Researcher: The target is an antitoxin Xre/MbcA/ParS-like toxin-binding domain-containing protein from Pollutimonas.

Target sequence: MDPIERILVVQHGIEAENFTNVAQSMRLSKERVAAILGMGASTLDRKIQTKKLLTTDQSERLVATAKLIGQVQTMVEESGDPKGFDAAQWFATWLDKPLSALGGHKPAEIMNTAEGRELVSKLLSTAQSGAYV

Starting nanobody, numbered sequentially along the chain: QVQLQESGGGLVQPGGSLRLSCAASGDISSFNLMGWYRQAPGHQRELVAVKNRRGITVYTESVKGRFTISRDNARKMVYLQMNSLKPEDTAVYYCNARKYGIKNGGEVADHYWGQGTQVTVSS

Predicted complex (target, then binder):
Amino acid sequence: MDPIERILVVQHGIEAENFTNVAQSMRLSKERVAAILGMGASTLDRKIQTKKLLTTDQSERLVATAKLIGQVQTMVEESGDPKGFDAAQWFATWLDKPLSALGGHKPAEIMNTAEGRELVSKLLSTAQSGAYV
Amino acid sequence: QVQLQESGGGLVQPGGSLRLSCAASGDISSFNLMGWYRQAPGHQRELVAVKNRRGITVYTESVKGRFTISRDNARKMVYLQMNSLKPEDTAVYYCNARKYGIKNGGEVADHYWGQGTQVTVSS
Repeated sequence: MDPIERILVVQHGIEAENFTNVAQSMRLSKERVAAILGMGASTLDRKIQTKKLLTTDQSERLVATAKLIGQVQTMVEESGDPKGFDAAQWFATWLDKPLSALGGHKPAEIMNTAEGRELVSKLLSTAQSGAYV
Repeated sequence: QVQLQESGGGLVQPGGSLRLSCAASGDISSFNLMGWYRQAPGHQRELVAVKNRRGITVYTESVKGRFTISRDNARKMVYLQMNSLKPEDTAVYYCNARKYGIKNGGEVADHYWGQGTQVTVSS
């Protein structure tokens, strides 16, 4: 997706059902994903049930998560045979692994800020040399 | 499904104006972006203008200040007002609608296209 177009989509807001898709794809509860992203679970449930748009902030968090999952998929496609690989499930599992680069903290702990998500993207790129070959 | 049909193309002299229209049928309520692309012979299709449902608009640099995208939601119409036309604007112009979604955790952007309308700018 073109970066300018992604900005316009986020500013508009995306359908709340996209949150359900991310949670289902990661095989995590909605409550767990909301906690990871720093979002209120009760507000999300109401918006999902009423088929509302997420706020700009909620949309940015969710779109950034989908972008990170896409980064994982691309890395596997460039490094090997991606057949049967589940990028969303792999990412969810990886988020819960303590990393030495984080002083033993988990990537899930820094997903609630934009700076944290940028650092997660960099950590994924660094992990490529050890994890996918 | 959504159907898009363009009209309003034609031959015009340099410096002239045209207004393109795009009629949408079907349910467009879920589409995040609507806009216009163009393709000249031997070139790739390129973005001209897009507008989200809140009215925020992006134009390609070469048309800024000359082209204006607008939308009539009640009539399901999207327009492109093209002023100060140049020979470089000669192309087939396509209406486009986009639906953003997430599938299997990844981003998906579905495109829906019209058939195109020819715009020719020549003396």

Modeller: All the structures and binding outcomes here are predicted, not measured.

Researcher: What does Lys99Tyr do in the nanobody's CDR3?

Modeller: Predicted affinity falls. Neither lysine nor tyrosine holds a steady contact with the target, but the binder's Glu107 loses touch with target Ala66. The effect may be indirect, through the shape of the loop. The starting design remains the baseline.

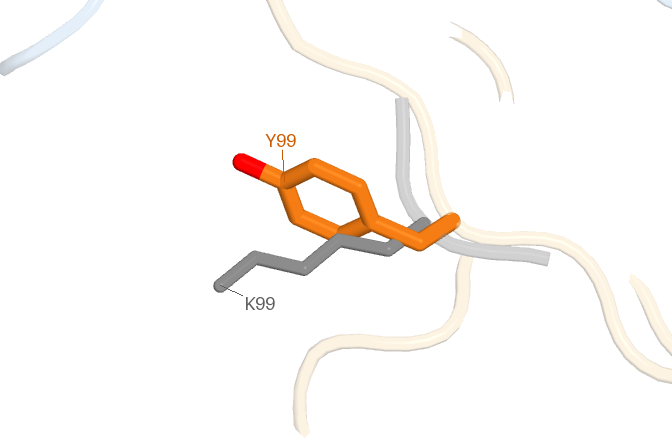
Lys99Tyr, with the old side chain gray and the new one orange; target residues, blue in these close-ups, are too distant to appear here. Only one of the repeated predictions is pictured each time, with dashes for its possible hydrogen bonds; a bond that most other predictions lack is treated as absent in the text.

Researcher: And Val58Ala, in CDR2?

Modeller: The modelled interface is about as good as before. Valine lies against target Ile4 and Leu8, while the shorter alanine reaches only Ile4. That contact with Leu8 seems dispensable, but removing it gains nothing, so valine stays.

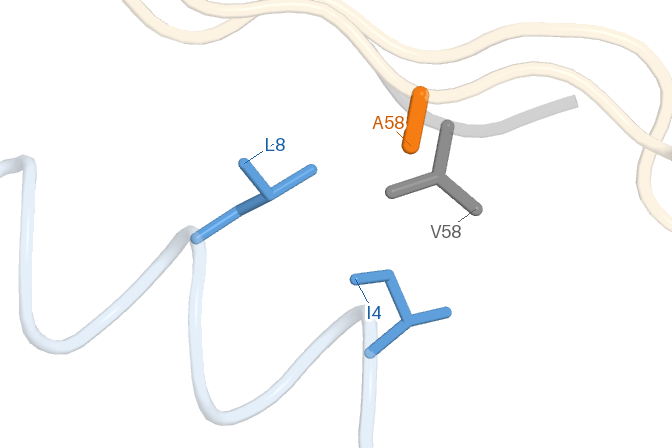
Val58Ala beside target Ile4 and Leu8.

Researcher: How does Tyr100Met in CDR3 fare?

Modeller: Predicted affinity falls sharply. The tyrosine sits among target Met1, Val9, Ile14 and Val63, a hydrophobic patch. With methionine, the prediction cannot place the binder with confidence, so there are no reliable new contacts to describe. A flexible chain is probably a poor substitute for a broad, rigid ring here. Tyrosine is retained.

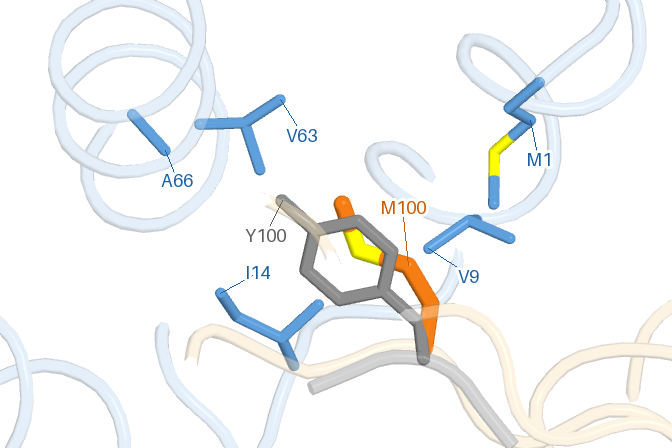
Tyr100Met with target Met1, Val9, Ile14, Val63 and Ala66.

Researcher: What about His111Arg, near the end of CDR3?

Modeller: The modelled interface improves. Histidine has no lasting contact with the target, whereas the longer, positively charged arginine forms a salt bridge with target Glu5. Elsewhere, binder Val50 now meets target Leu8, and binder Glu107 meets target Lys67. The charge pairing is a plausible contributor, though those other gains may share the credit. This variant becomes the baseline.

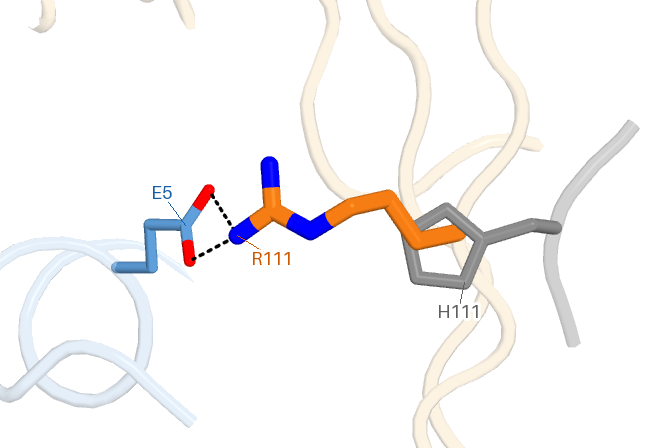
His111Arg and target Glu5.

Researcher: What happens with Leu33Arg in CDR1?

Modeller: The modelled interface deteriorates. Leucine nestles against target Glu5, Leu8 and Val9, but arginine only grazes Glu5. The binder also loses the hydrogen bonds from Tyr37 to Glu5 and from Asn52 to the Leu8 backbone, along with Val50's contact with Leu8. Despite the nearby acid, this spot appears to need a compact hydrophobic side chain. Leucine stays.

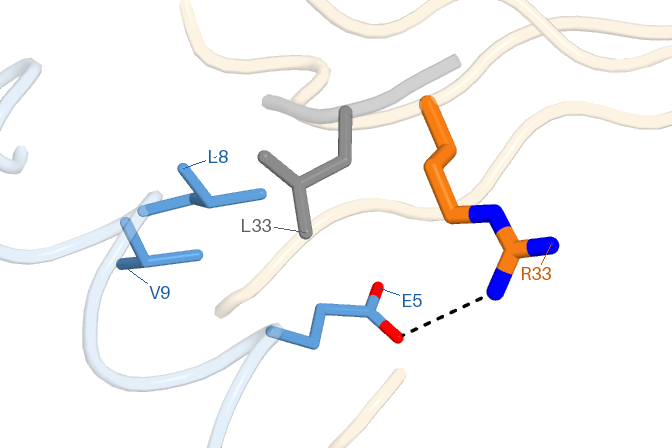
Leu33Arg with target Glu5, Leu8 and Val9.

Researcher: How does Gly106Leu in CDR3 compare with the baseline?

Modeller: Predicted affinity rises. Glycine, having no side chain, hardly reaches target Ala66 and Ile69. Leucine extends along that helix to rest against Ile69 and Gln73, probably covering nonpolar surface that was left open. Binder Glu107 gives up its contact with target Lys67, but the balance is favorable and Leu106 is carried forward.

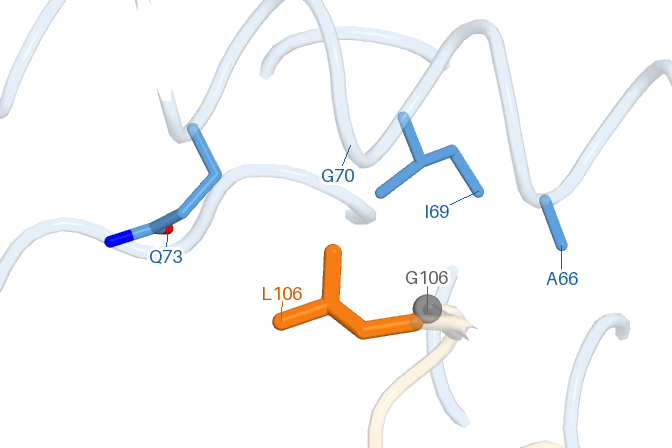
Gly106Leu with target Ala66, Ile69, Gly70 and Gln73.

Researcher: What comes of Asn32His in CDR1?

Modeller: It improves the modelled interface. Asparagine touches target Val9, and histidine keeps that contact while adding a hydrogen bond to Glu15, in a target loop. The ring seems to put a donor nitrogen within reach of the acidic side chain. His32 joins the baseline.

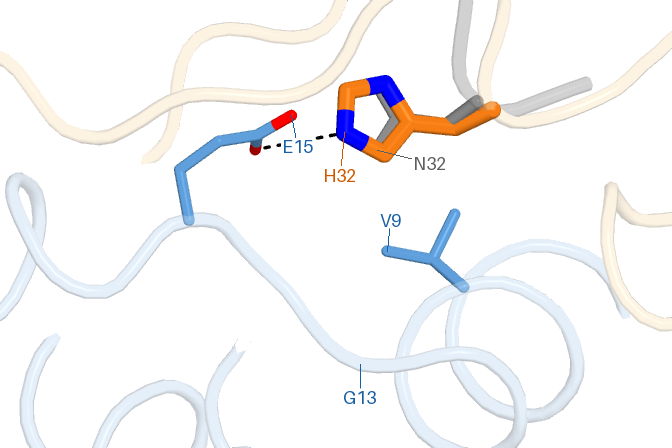
Asn32His with target Val9, Gly13 and Glu15.

Researcher: And Asn52Tyr in CDR2?

Modeller: Predicted affinity falls with this mutation. Asparagine hydrogen-bonds to the backbone of target Leu8 and lies against Leu8 and His12. Tyrosine keeps only the packing with Leu8.

CDR1 shifts too. Binder His32 trades its hydrogen bond with target Glu15 for one with Glu5 and touches His12, binder Ser30 meets Glu15, and binder Leu33 loses Glu5 and Leu8. The large ring probably displaces its neighbors as well as forfeiting the backbone bond, so Asn52 is kept.

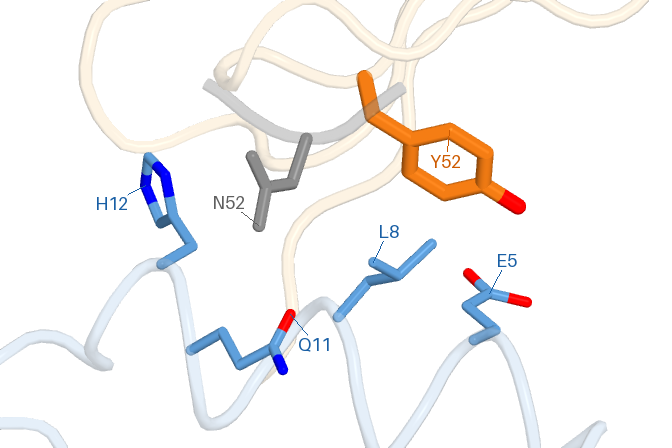
Asn52Tyr with target Glu5, Leu8, Gln11 and His12.

Researcher: Where does Ile56Asn, also in CDR2, leave things?

Modeller: The modelled interface improves. Isoleucine contacts target Leu8 and Gln11, and asparagine only Gln11. Binder His32 moves from target Val9 to His12, while binder Asn52 stops packing against Leu8 but keeps its backbone bond. These contacts don't readily explain the gain, although a polar amide may be more at home beside glutamine. This is the new baseline.

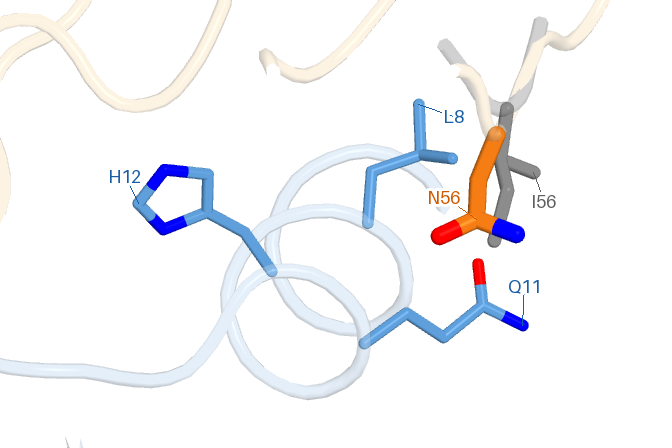
Ile56Asn with target Leu8, Gln11 and His12.

Researcher: What does Leu106Trp do in CDR3?

Modeller: Predicted affinity holds roughly steady. Tryptophan keeps leucine's contacts with target Ile69 and Gln73 and spreads to Gly70 and Ala87. Binder Glu107 regains target Lys67, while binder His32 loses target His12. There is room for the larger ring, but leucine may already cover the useful surface. The baseline keeps leucine.

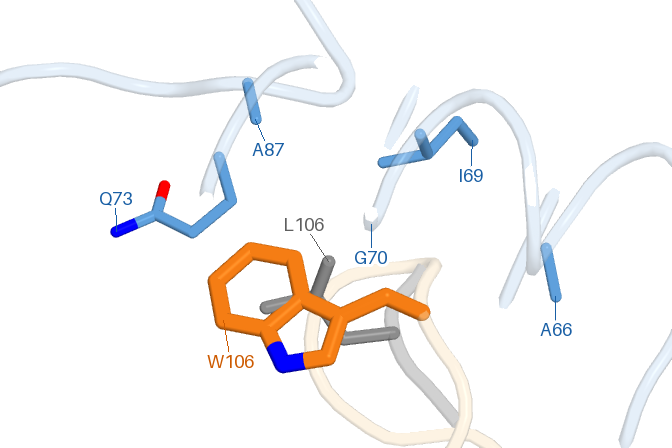
Leu106Trp with target Ala66, Ile69, Gly70, Gln73 and Ala87.

Researcher: And Asn104Lys, in the same loop?

Modeller: The modelled interface is essentially no better or worse. Either side chain merely brushes target Ser25 and Ala88, which may be why the swap is tolerated. Elsewhere, binder Arg53 gains a hydrogen bond to target His12 and a salt bridge with Glu15, while binder His32 loses His12. With no net benefit, the mutation is not carried forward.

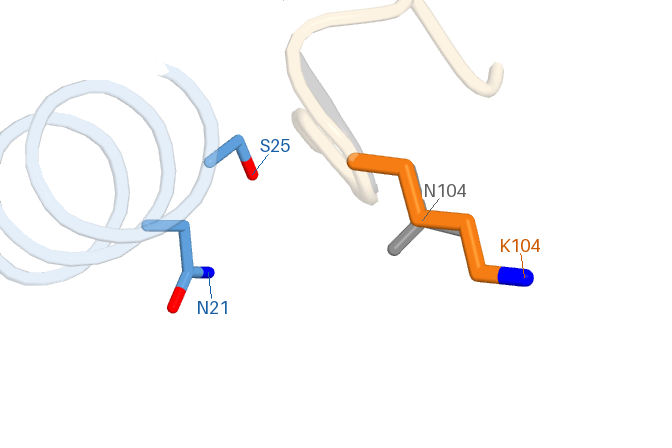
Asn104Lys near target Asn21 and Ser25.

Researcher: How about His32Tyr in CDR1?

Modeller: The modelled interface deteriorates badly. Histidine lies against target His12 and hydrogen-bonds to Glu15. Tyrosine touches Val9 and His12 but makes no such bond. Binder Leu33 also comes away from target Glu5 and Val9, and binder Asn52 loses its bond to the Leu8 backbone. Tyrosine is probably too long for the space and unsettles the surrounding contacts. His32 remains.

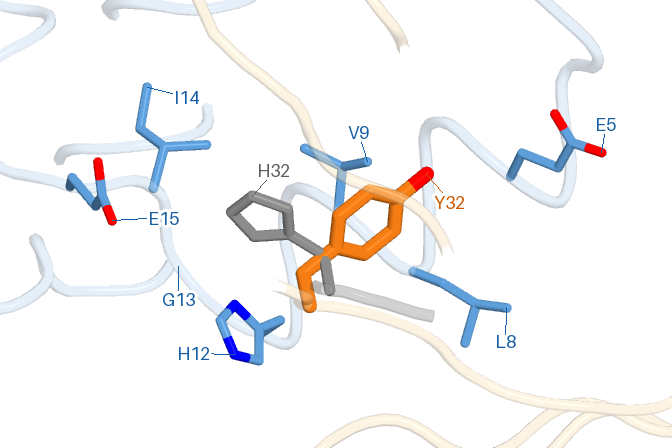
His32Tyr with target Glu5, Leu8, Val9 and His12 through Glu15.

Researcher: What is the outcome of Asn56Thr in CDR2?

Modeller: Predicted affinity falls. Threonine contacts target Leu8 where asparagine contacts Gln11. Binder His32 and Asn52 both leave target His12, for Val9 and Leu8 respectively, although binder Arg53 gains a hydrogen bond to His12. Polarity alone is apparently not enough. Threonine and isoleucine both branch close to the backbone and both lean toward Leu8, so asparagine's shape may matter. It stays in the baseline.

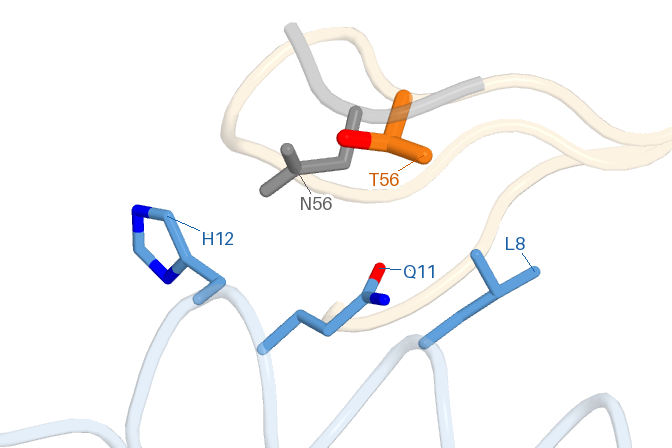
Asn56Thr with target Leu8, Gln11 and His12.

Researcher: What about Arg98Lys, at the base of CDR3?

Modeller: Predicted affinity barely moves. Lysine, like arginine, lies against target Glu5 and forms a salt bridge with it. Binder Arg111 loses its own bridge to Glu5, and binder Ala109 loses target Met1, at no evident cost. The two positive side chains look interchangeable here, and the baseline is unchanged.

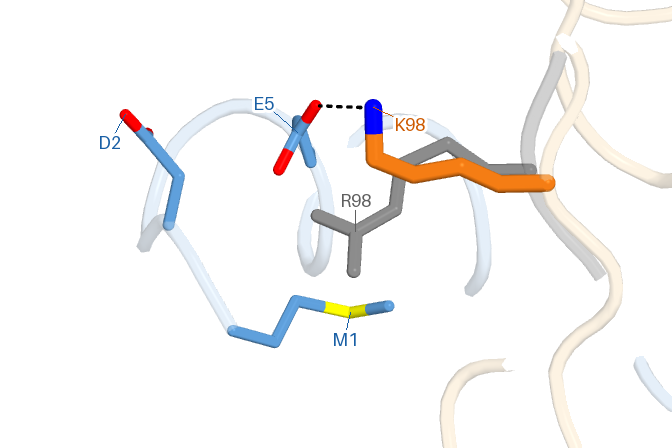
Arg98Lys with target Met1, Asp2 and Glu5.

Researcher: How does Tyr100Leu in CDR3 turn out?

Modeller: The modelled interface deteriorates. Leucine keeps tyrosine's contacts with target Met1, Val9 and Val63 but falls short of Ile14, and a regained contact between binder His32 and Val9 doesn't compensate. Together with the methionine result, this suggests that the patch needs the ring's size and shape as well as hydrophobicity. Tyrosine stays.

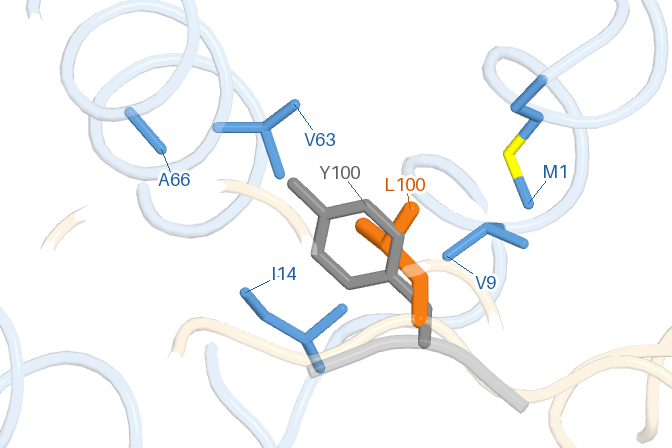
Tyr100Leu with target Met1, Val9, Ile14, Val63 and Ala66.

Researcher: And Arg111Thr, further along CDR3?

Modeller: Predicted affinity is about the same. Threonine makes no stable contact with the target, so the salt bridge to target Glu5 disappears, as does binder Ala109's contact with target Met1. The bridge is therefore dispensable in this baseline, perhaps because binder Arg98 also pairs with Glu5. It may not be the whole reason arginine outdoes histidine. Arg111 is retained.

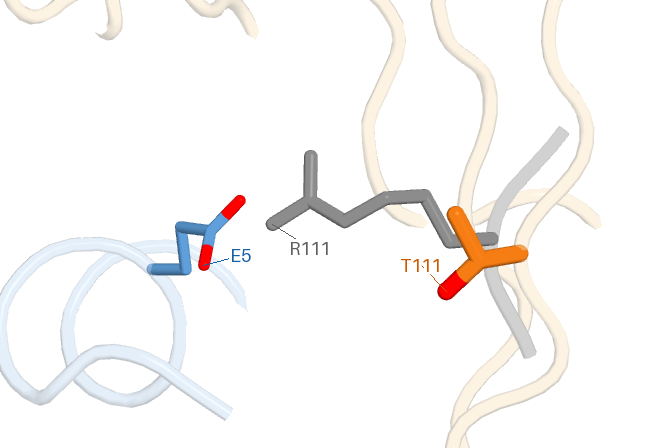
Arg111Thr and target Glu5.

Researcher: What does Arg98Leu do at the base of CDR3?

Modeller: Predicted affinity rises. Arginine lies against target Glu5 and forms a salt bridge with it, whereas leucine gives that up and settles against target Met1. Binder Arg111 and Tyr37 still engage Glu5, so a hydrophobic contact may be worth more here than another positive charge. The mutation enters the baseline.

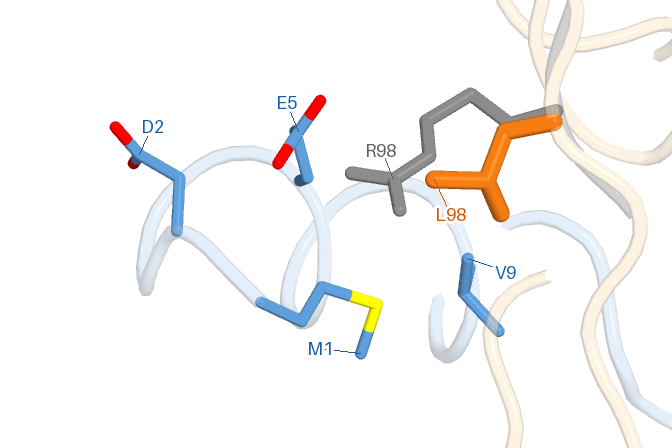
Arg98Leu with target Met1, Asp2, Glu5 and Val9.

Researcher: Which design is best overall?

Modeller: The one combining Asn32His, Ile56Asn, Arg98Leu, Gly106Leu and His111Arg. Its predicted affinity is far above that of the starting nanobody, and its interface is modelled with confidence.

Final sequence: QVQLQESGGGLVQPGGSLRLSCAASGDISSFHLMGWYRQAPGHQRELVAVKNRRGNTVYTESVKGRFTISRDNARKMVYLQMNSLKPEDTAVYYCNALKYGIKNGLEVADRYWGQGTQVTVSS

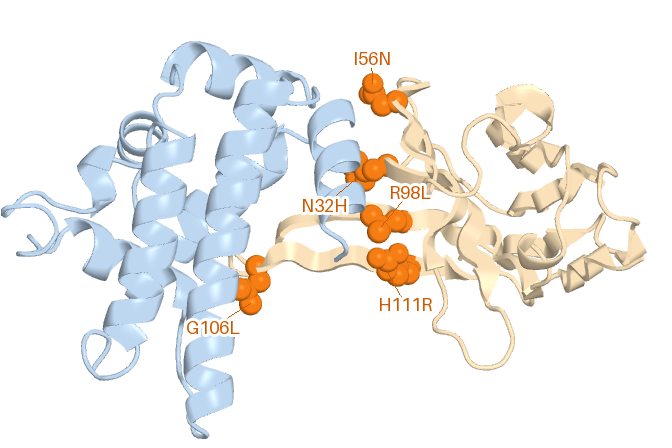
The final complex, with the target pale blue, the binder pale orange and the side chains that differ from the start as orange spheres.

Researcher: What does this target want from a binder?

Modeller: The predictions favor hydrophobic cover around the target's first helix. On the binder, that means tyrosine at 100 across target Met1, Val9, Ile14 and Val63, leucine at 33 against Leu8 and Val9, and leucine at 98 beside Met1. Leucine at 106 extends the cover to target Ile69 and Gln73, with nothing more gained from tryptophan.

They also favor modestly sized polar residues in CDR1 and CDR2: histidine at 32 for target Glu15, asparagine at 52 for the Leu8 backbone, and asparagine at 56 beside Gln11. Target Glu5 is served by binder Tyr37 and Arg111, and extra positive charge there appears unnecessary.

The modelled interface also includes backbone hydrogen bonds from binder Ile102, Asn104 and Gly105 to the target helix bearing Asn18, Asn21 and Ser25, and a salt bridge from binder Glu107 to target Arg6, though no variant isolates their value.

The predictions argue against tyrosine at binder positions 32, 52 or 99, arginine at 33, isoleucine or threonine at 56, and trading the ring at 100 for methionine or leucine.